The starting design was an 81-residue minibinder that lay with its first helix against the Type I-E CRISPR-associated protein Cse2/CasB from Actinomycetes. All structures and binding outcomes described here were predicted by computation, and none was measured.

Target sequence: MSEKLVLSSGKCFLHEVLCRREEKEYRQNRANLRRGADTTTEVYAFPYVYPQLPQEATTQERLVLMRVAALAAEFGNIPAVGSDTPAKSLGRWAYEVSRQRMLDRQQQVAFNPKKLDVVGERLAYLHTQDFEEAVRAVSRLMSIASSLSNVPAFDYIALYSLFSYWGNGISEKSQRVRMRVLQDYYGSFGSLIE

Starting binder: SEELLAALKRQAAGQVYTAHVMVMMEPGGEEEVPPSDDPVDQALNEHRRQARRAKRRGEDPMPLIKAAYRRVLAILEAQAQ

Structure prediction before any mutation:
């Protein structure tokens, strides 16, 4: 019960950030939320994030929200998926990034078992990375996406859920959650195999 | 239905391609995979063994990937009935 309240509260806040991140009146909020991406500056985000969750929320639960909100504040040029659309997993979004990158380079969209593309290389070890490393990996993928001619819409709510269940990488549940990112990514190419 | 078959193809590709990439990324030591009664896991474990041999020998893995994909897809289709 408490865990579900924490998740729903965090989702509500992320919707606020996504709706308001380009408003003039939100400039100070956005600037301080961006500082939540890094441990050396995260204290500036605390006043904007900490009140959004129940008092009982753990430090880890607060960090997950803060890091995802920081990504939403940083990457204003990456559109968010519509609220009435199906959820889009990180792995599916990463495929859309690879697909668009291949199209921008006038290449055939295909899985290549002999040479991973840049996105595939960035994802290859994601399942072994702890939460903070995984956040940085996602941030790097978003930077790659920012340079595309058509930037795929990102599901910040799905990312928040993913990182809320990221775990320690040791339990079967954590391993399945982490591995699903890669499986969704590579599986999206499967519609292109004979 | 066409939608179901497309979803099973994506699942089969995702599982086989991911298993294969994990073999490519191994640092030169063998990764042990626990035994499983699940027939998809068994097919993926057989692929990992074959892919490790192909990697050591410098052989083209594409025939192995295609064979594993067909095996996993057939299992998934049978399970969906």
């Amino acid at each position: 019960m408490s865990e579900k309240l924490v998740l729903s509260s965090g989702k509500c806040f992320l919707h606020e950030v996504l709706c308001r991140r380009e408003e003039k009146e939100y400039r100070q909020n956005r600037a301080n939320l961006r500082r939540g991406a890094d441990t050396t500056t995260e204290v500036y985000a605390f006043p904007y994030v900490y009140p959004q969750l129940p008092q009982e929320a753990t430090t880890q639960e607060r960090l997950v929200l803060m890091r995802v909100a920081a990504l939403a504040a940083e990457f204003g040029n990456i559109p968010a998926v519509g609220s009435d659309t199906p959820a889009k997993s990180l792995g599916r979004w990463a495929y859309e990034v690879s697909r668009q990158r291949m199209l921008d380079r006038q290449q055939q969209v295909a899985f290549n078992p002999k040479k991973l593309d840049v996105v595939g290389e960035r994802l290859a070890y994601l399942h072994t990375q702890d939460f903070e490393e995984a956040v940085r990996a996602v941030s790097r993928l978003m930077s790659i996406a920012s340079s595309l001619s058509n930037v795929p819409a990102f599901d910040y709510i799905a990312l928040y859920s993913l990182f809320s269940y990221w775990g320690n990488g040791i339990s079967e549940k954590s391993q399945r959650v982490r591995m699903r990112v890669l499986q969704d990514y590579y599986g999206s190419f499967g519609s292109l195999i004979e | 239905s066409e939608e179901l078959l497309a979803a099973l193809k994506r699942q089969a590709a995702g599982q086989v391609y991911t298993a294969h990439v994990m073999v490519m990324m191994e640092p030169g030591g063998e990764e042990e995979v626990p035994p499983s009664d699940d027939p998809v896991d068994q097919a993926l474990n057989e692929h990992r063994r074959q892919a490790r041999r192909a990697k050591r020998r410098g052989e083209d893995p594409m025939p192995l990937i295609k064979a594993a994909y067909r095996r996993v897809l057939a299992i998934l289709e049978a399970q969906a009935q």

Along binder helix 1, Tyr17 rested against target Phe111, Tyr186 and Ile193, and Val21 against target Phe111, Leu116 and Tyr186. Thr18 met target Leu182 and Gln183, Met22 met target His127 and Met179, and Met25 met target Ala124 and Tyr125. Pro113, in a target loop, touched binder Met24 as well as Met62 and Ile65 of helix 3, while Tyr69 of that helix reached target Ile193.

Round 1 made the substitution Met24Leu in helix 1, and predicted binding surpassed that of the starting design. Methionine had touched target Pro113, whereas leucine lay against Lys114. Binder His20 now met Pro113 and hydrogen-bonded to its backbone, although Ile65 left that proline and Met25 lost a backbone hydrogen bond to target Tyr125. The shorter, branched side chain may have fitted the loop better. This variant became the baseline, the best design so far and the one to be edited next.

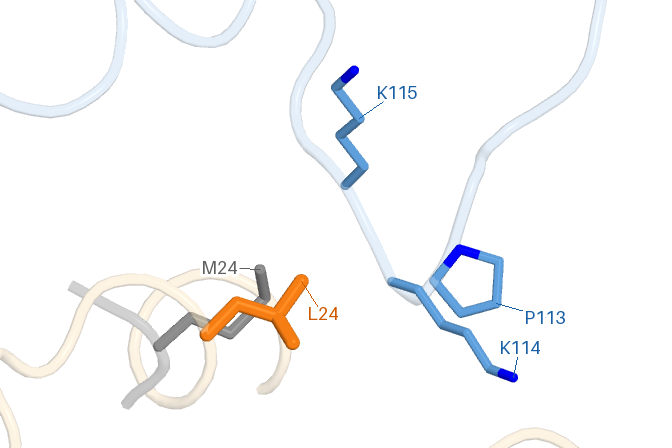
Met24Leu beside target Pro113, Lys114 and Lys115, with the old side chain gray, the new one orange and target residues blue. These views use one predicted model apiece and draw its polar contacts as dashes; the text goes by what most predictions agree on, which may be fewer bonds.

Round 2 tried Pro61Arg in helix 3, which greatly weakened predicted binding. The proline had nestled against target Pro113 and Lys114, and the variant could not be placed reliably on the target. A long, positive side chain may have been hard to accommodate beside a lysine.

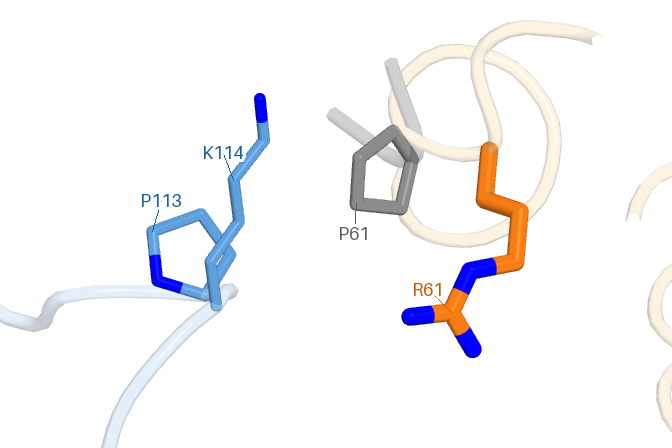
Pro61Arg, overlaid on the baseline pose, with target Pro113 and Lys114.

With Thr18Ala in helix 1 in round 3, expected affinity was essentially unchanged. Alanine kept threonine's contact with target Leu182 and also touched Gln183, while binder Leu24 reached target Leu116. Threonine's hydroxyl and branching thus seemed dispensable, but the baseline kept Thr18.

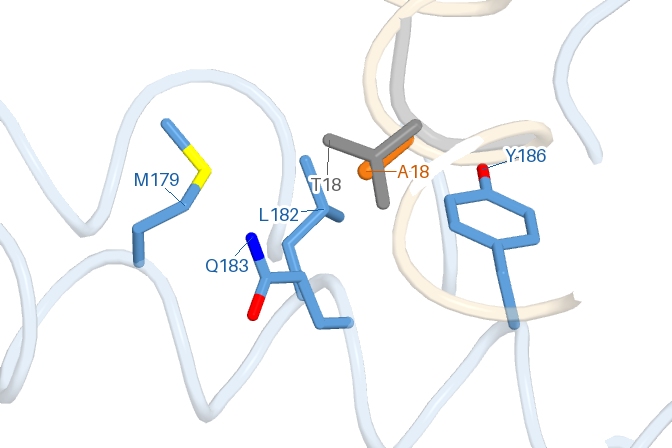
Thr18Ala with target Met179, Leu182, Gln183 and Tyr186.

In round 4, Gln15Ile and Thr18Tyr yielded a far looser predicted binder. Gln15 had grazed target Gln183, and isoleucine found no lasting partner. The tyrosine reached beyond target Leu182 to Met179, Tyr186 and His127, hydrogen-bonding to the histidine. These added contacts did not explain the loss, and either substitution could have caused it.

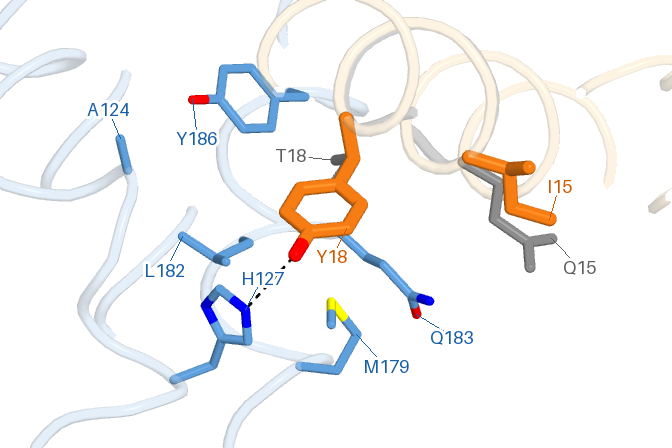
Thr18Tyr and Gln15Ile with target His127, Met179, Leu182, Gln183 and Tyr186.

Round 5 paired Arg10Ser with Thr18Ala, and modelled binding resembled that of the baseline. Arg10 had only brushed target Gly187, whereas serine hydrogen-bonded to its backbone, and alanine again held the contact with target Leu182. The new hydrogen bond came with no net benefit, and neither substitution was kept.

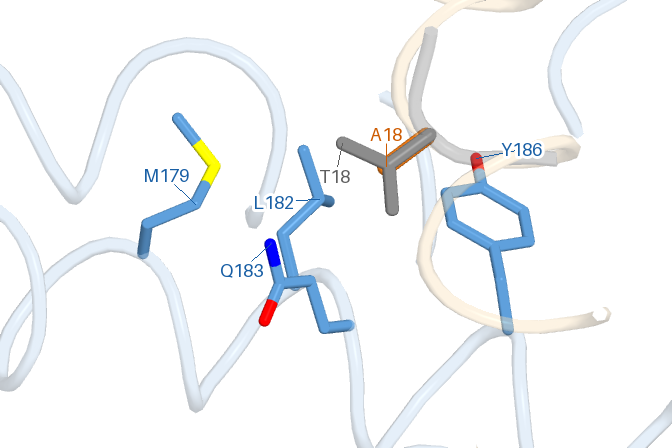
Thr18Ala beside target Met179, Leu182, Gln183 and Tyr186.

Round 6 introduced His20Glu and Lys66Glu, whose computed effect was to weaken binding sharply. His20 had held target Pro113 through packing and a hydrogen bond, and Lys66 in helix 3 had skimmed target Ile193. No dependable bound arrangement emerged. Glutamate cannot donate a hydrogen bond to a backbone carbonyl, which may have mattered, as may the charge reversal at position 66.

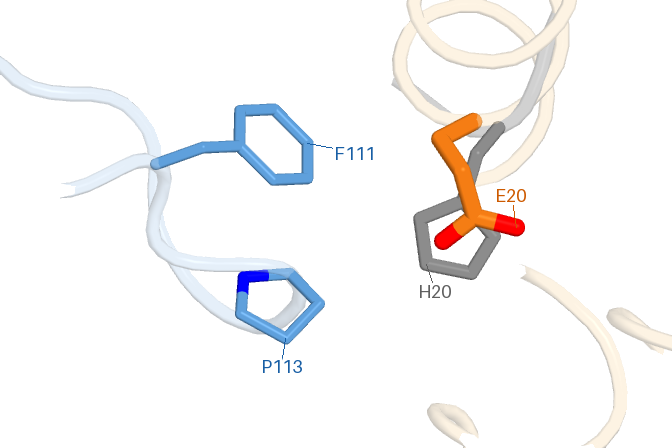
His20Glu, overlaid on the baseline pose, with target Phe111 and Pro113.

Once Tyr17Thr and Met22Gln were in the sequence in round 7, predicted affinity was much lower. Tyr17 had sat among target Phe111, Tyr186, Phe189 and Ile193, and Met22 against target His127. The variant's placement was uncertain. Trading an aromatic ring and a methionine for more polar side chains probably removed needed nonpolar surface.

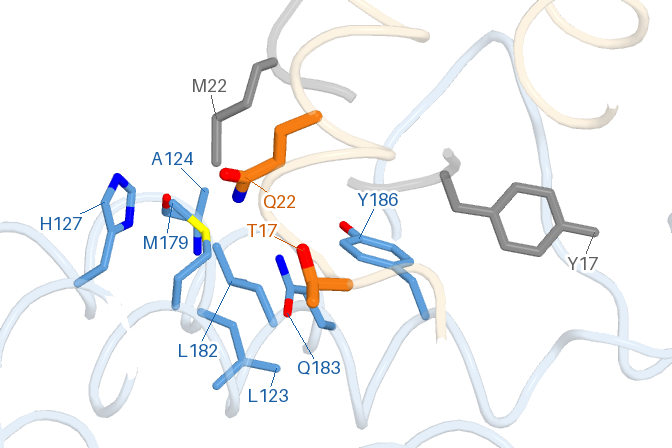
Tyr17Thr and Met22Gln, overlaid on the baseline pose, with target His127, Met179, Leu182 and Tyr186.

Tyr17Phe, applied alone in round 8, yielded a much looser binder in the prediction. Phenylalanine touched the same target residues, Phe111, Tyr186, Phe189 and Ile193, so the contacts offered no explanation. Since only the hydroxyl had been removed, that group evidently contributed something the ring could not.

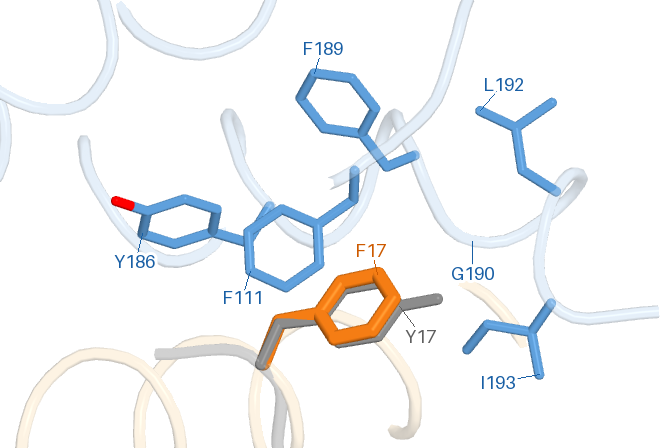
Tyr17Phe among target Phe111, Tyr186, Phe189, Gly190 and Ile193.

In round 9, predicted binding by the Leu24Gln variant trailed far behind the baseline's. Leucine had leaned on target Lys114, but glutamine made only glancing contact with Pro113, and binder His20 lost both its packing and its hydrogen bond there. Together with round 1, this suggested that a compact nonpolar residue at position 24 helped seat the binder against the loop.

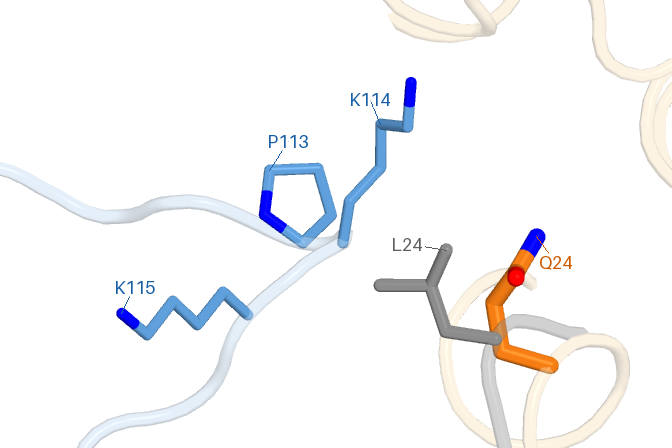
Leu24Gln with target Pro113, Lys114 and Lys115.

Round 10 combined Tyr17Trp with Tyr69Phe, which greatly weakened modelled binding. Tryptophan exchanged target Phe189 for Pro113, while Phe69 kept target Ile193 and added Glu194. The larger indole, which also lacks tyrosine's hydroxyl, may have suited the site poorly, but the two effects were not separated.

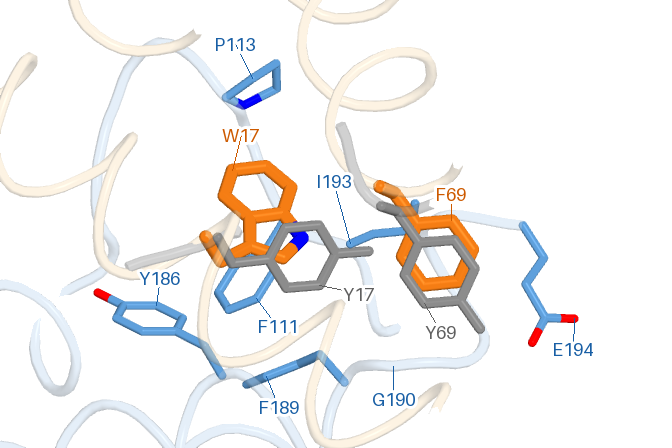
Tyr17Trp and Tyr69Phe with target Phe111, Pro113, Tyr186, Phe189, Ile193 and Glu194.

With Val21Arg in round 11, expected affinity was far lower. Valine had occupied a hydrophobic patch formed by target Phe111, Leu116 and Tyr186, and the variant settled into no convincing position. Burying a large charged group there was probably too costly.

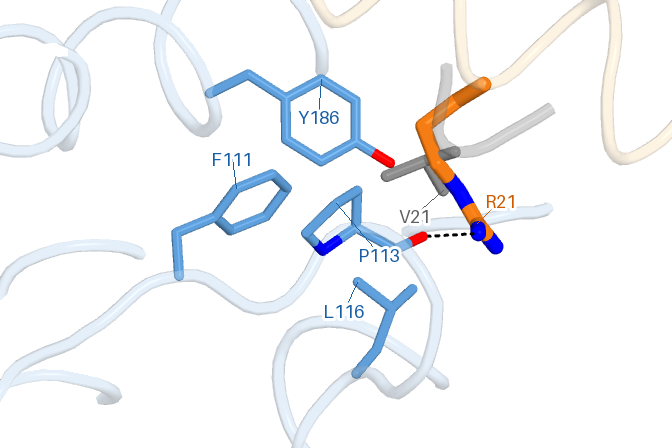
Val21Arg, overlaid on the baseline pose, with target Phe111, Pro113, Leu116 and Tyr186.

In round 12, Met25Tyr and Tyr69Ser yielded a far looser modelled binder. Tyr25 kept target Leu116 and formed backbone-mediated hydrogen bonds with Lys114 and Tyr125, but gave up methionine's packing against Ala124 and Tyr125. Ser69 touched target Leu192 as well as Ile193. Elsewhere, binder Tyr17 shifted from target Phe189 and Ile193 to Leu192, and His20 lost its hydrogen bond, suggesting that the pair disturbed the wider fit.

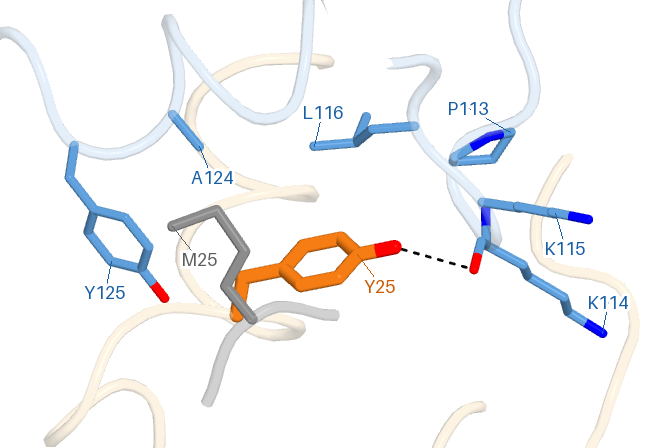
Met25Tyr with target Lys114, Leu116, Ala124 and Tyr125.

Round 13 made the binder loop substitutions Glu30Gly and Pro35Glu, and computed binding surpassed that of the baseline. Neither position had a persistent target contact before or after, though binder Ile65 regained target Pro113. Any benefit was presumably indirect, perhaps through a more flexible loop letting the helices settle. Both substitutions entered the baseline.

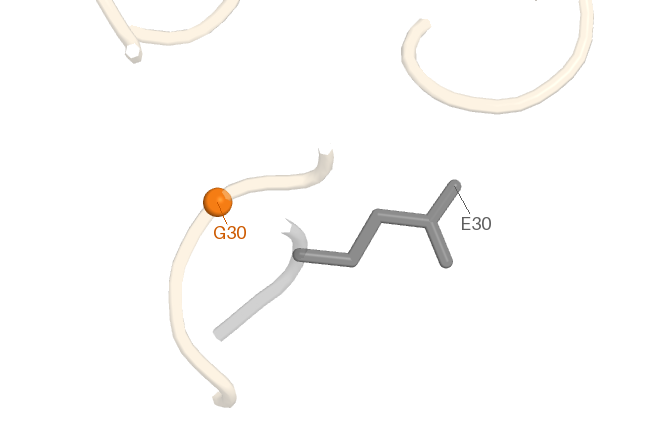
Glu30Gly, with no target residue near enough to be drawn.

Round 14 tested Gln15Asn and Lys66Val, whose predicted effect was to weaken binding severely. The original residues had only light contact with target Gln183 and Ile193, respectively, yet the variant had no reliable pose. Such marginal contacts explained little. Asparagine and valine both favor helices less than the residues they replaced, so the binder's own structure may have suffered.

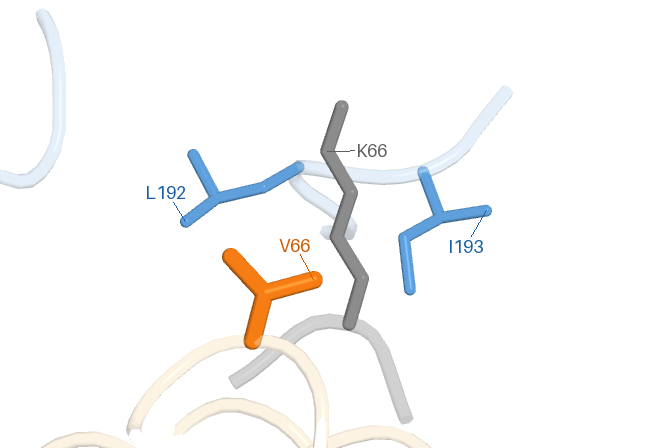
Lys66Val, overlaid on the baseline pose, with target Leu192 and Ile193.

Once Met22Asn was in place in round 15, computed affinity was much lower. Methionine had spanned target His127 and Met179, while asparagine held no stable contact, and binder Thr18 also lost target Leu182 and Gln183. A short polar side chain apparently could not cover this part of the target's helical surface.

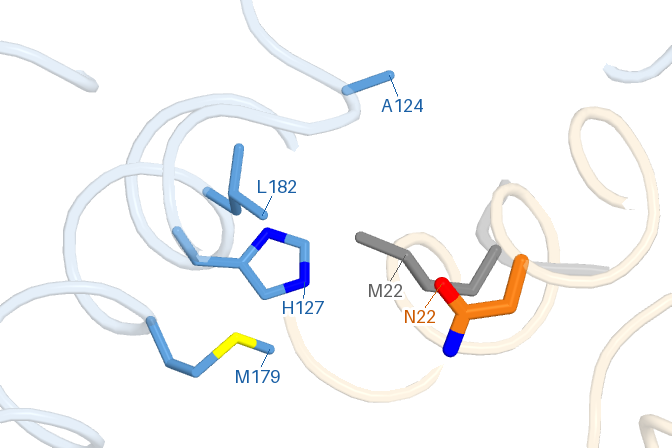
Met22Asn with target Ala124, His127, Met179 and Leu182.

In round 16, Gln11Glu and His20Tyr in helix 1 yielded a tighter predicted binder. Gln11 had lacked a regular partner, whereas glutamate formed a salt bridge with target Arg180. Tyr20 stayed against target Pro113 without histidine's hydrogen bond. Binder Leu24 left target Lys114, which gained a salt bridge with binder Asp60, and Met22 reached target Leu182. Charge pairing and aromatic packing on proline could each have helped, and both substitutions were kept.

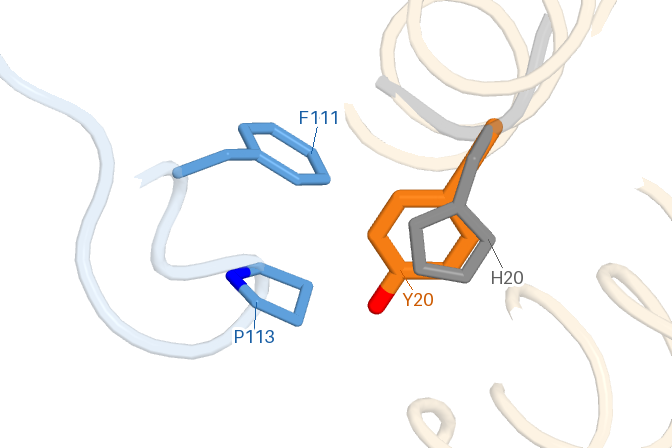
His20Tyr with target Phe111 and Pro113.

The best design overall carried Gln11Glu, His20Tyr, Met24Leu, Glu30Gly and Pro35Glu. It had a confidently modelled interface and was predicted to bind far better than the start.

Final binder: SEELLAALKREAAGQVYTAYVMVLMEPGGGEEVPESDDPVDQALNEHRRQARRAKRRGEDPMPLIKAAYRRVLAILEAQAQ

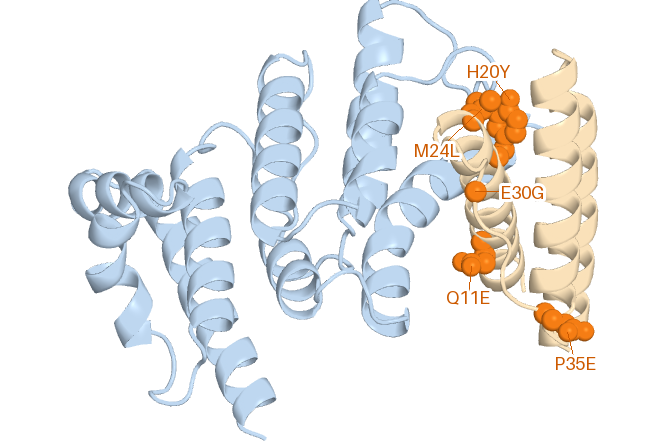
The whole final complex, with the target pale blue, the binder pale orange and the side chains that differ from the start as orange spheres.

Against this target, the predictions favored a largely nonpolar face on helix 1. They preferred tyrosine at binder position 17, against target Phe111 and Tyr186. In the final model it also hydrogen-bonded to the backbone of target Gly190, a possible reason that phenylalanine fell short. The favored face had a small hydrophobic residue at 21, long nonpolar side chains at 22 and 25, and leucine at 24, while position 18 accepted threonine or alanine. Binder Tyr20, Pro61, Met62 and Ile65 surrounded target Pro113, and Tyr69 covered target Ile193. Acidic binder residues at 11 and 60 paired with target Arg180 and Lys114, although the gains involving positions 11 and 20, like those in the loop, were seen only in pairs.

The predictions disfavored arginine at 21 or 61, polar amides at 22 or 24, and removal of the Tyr17 hydroxyl. Less certainly, because the substitutions came together with others, they argued against bulky rings at 18 or 25, an acid at 20, and the replacements tried at 15, 66 and 69. They favored preserving the close nonpolar fit, with complementary charges around it.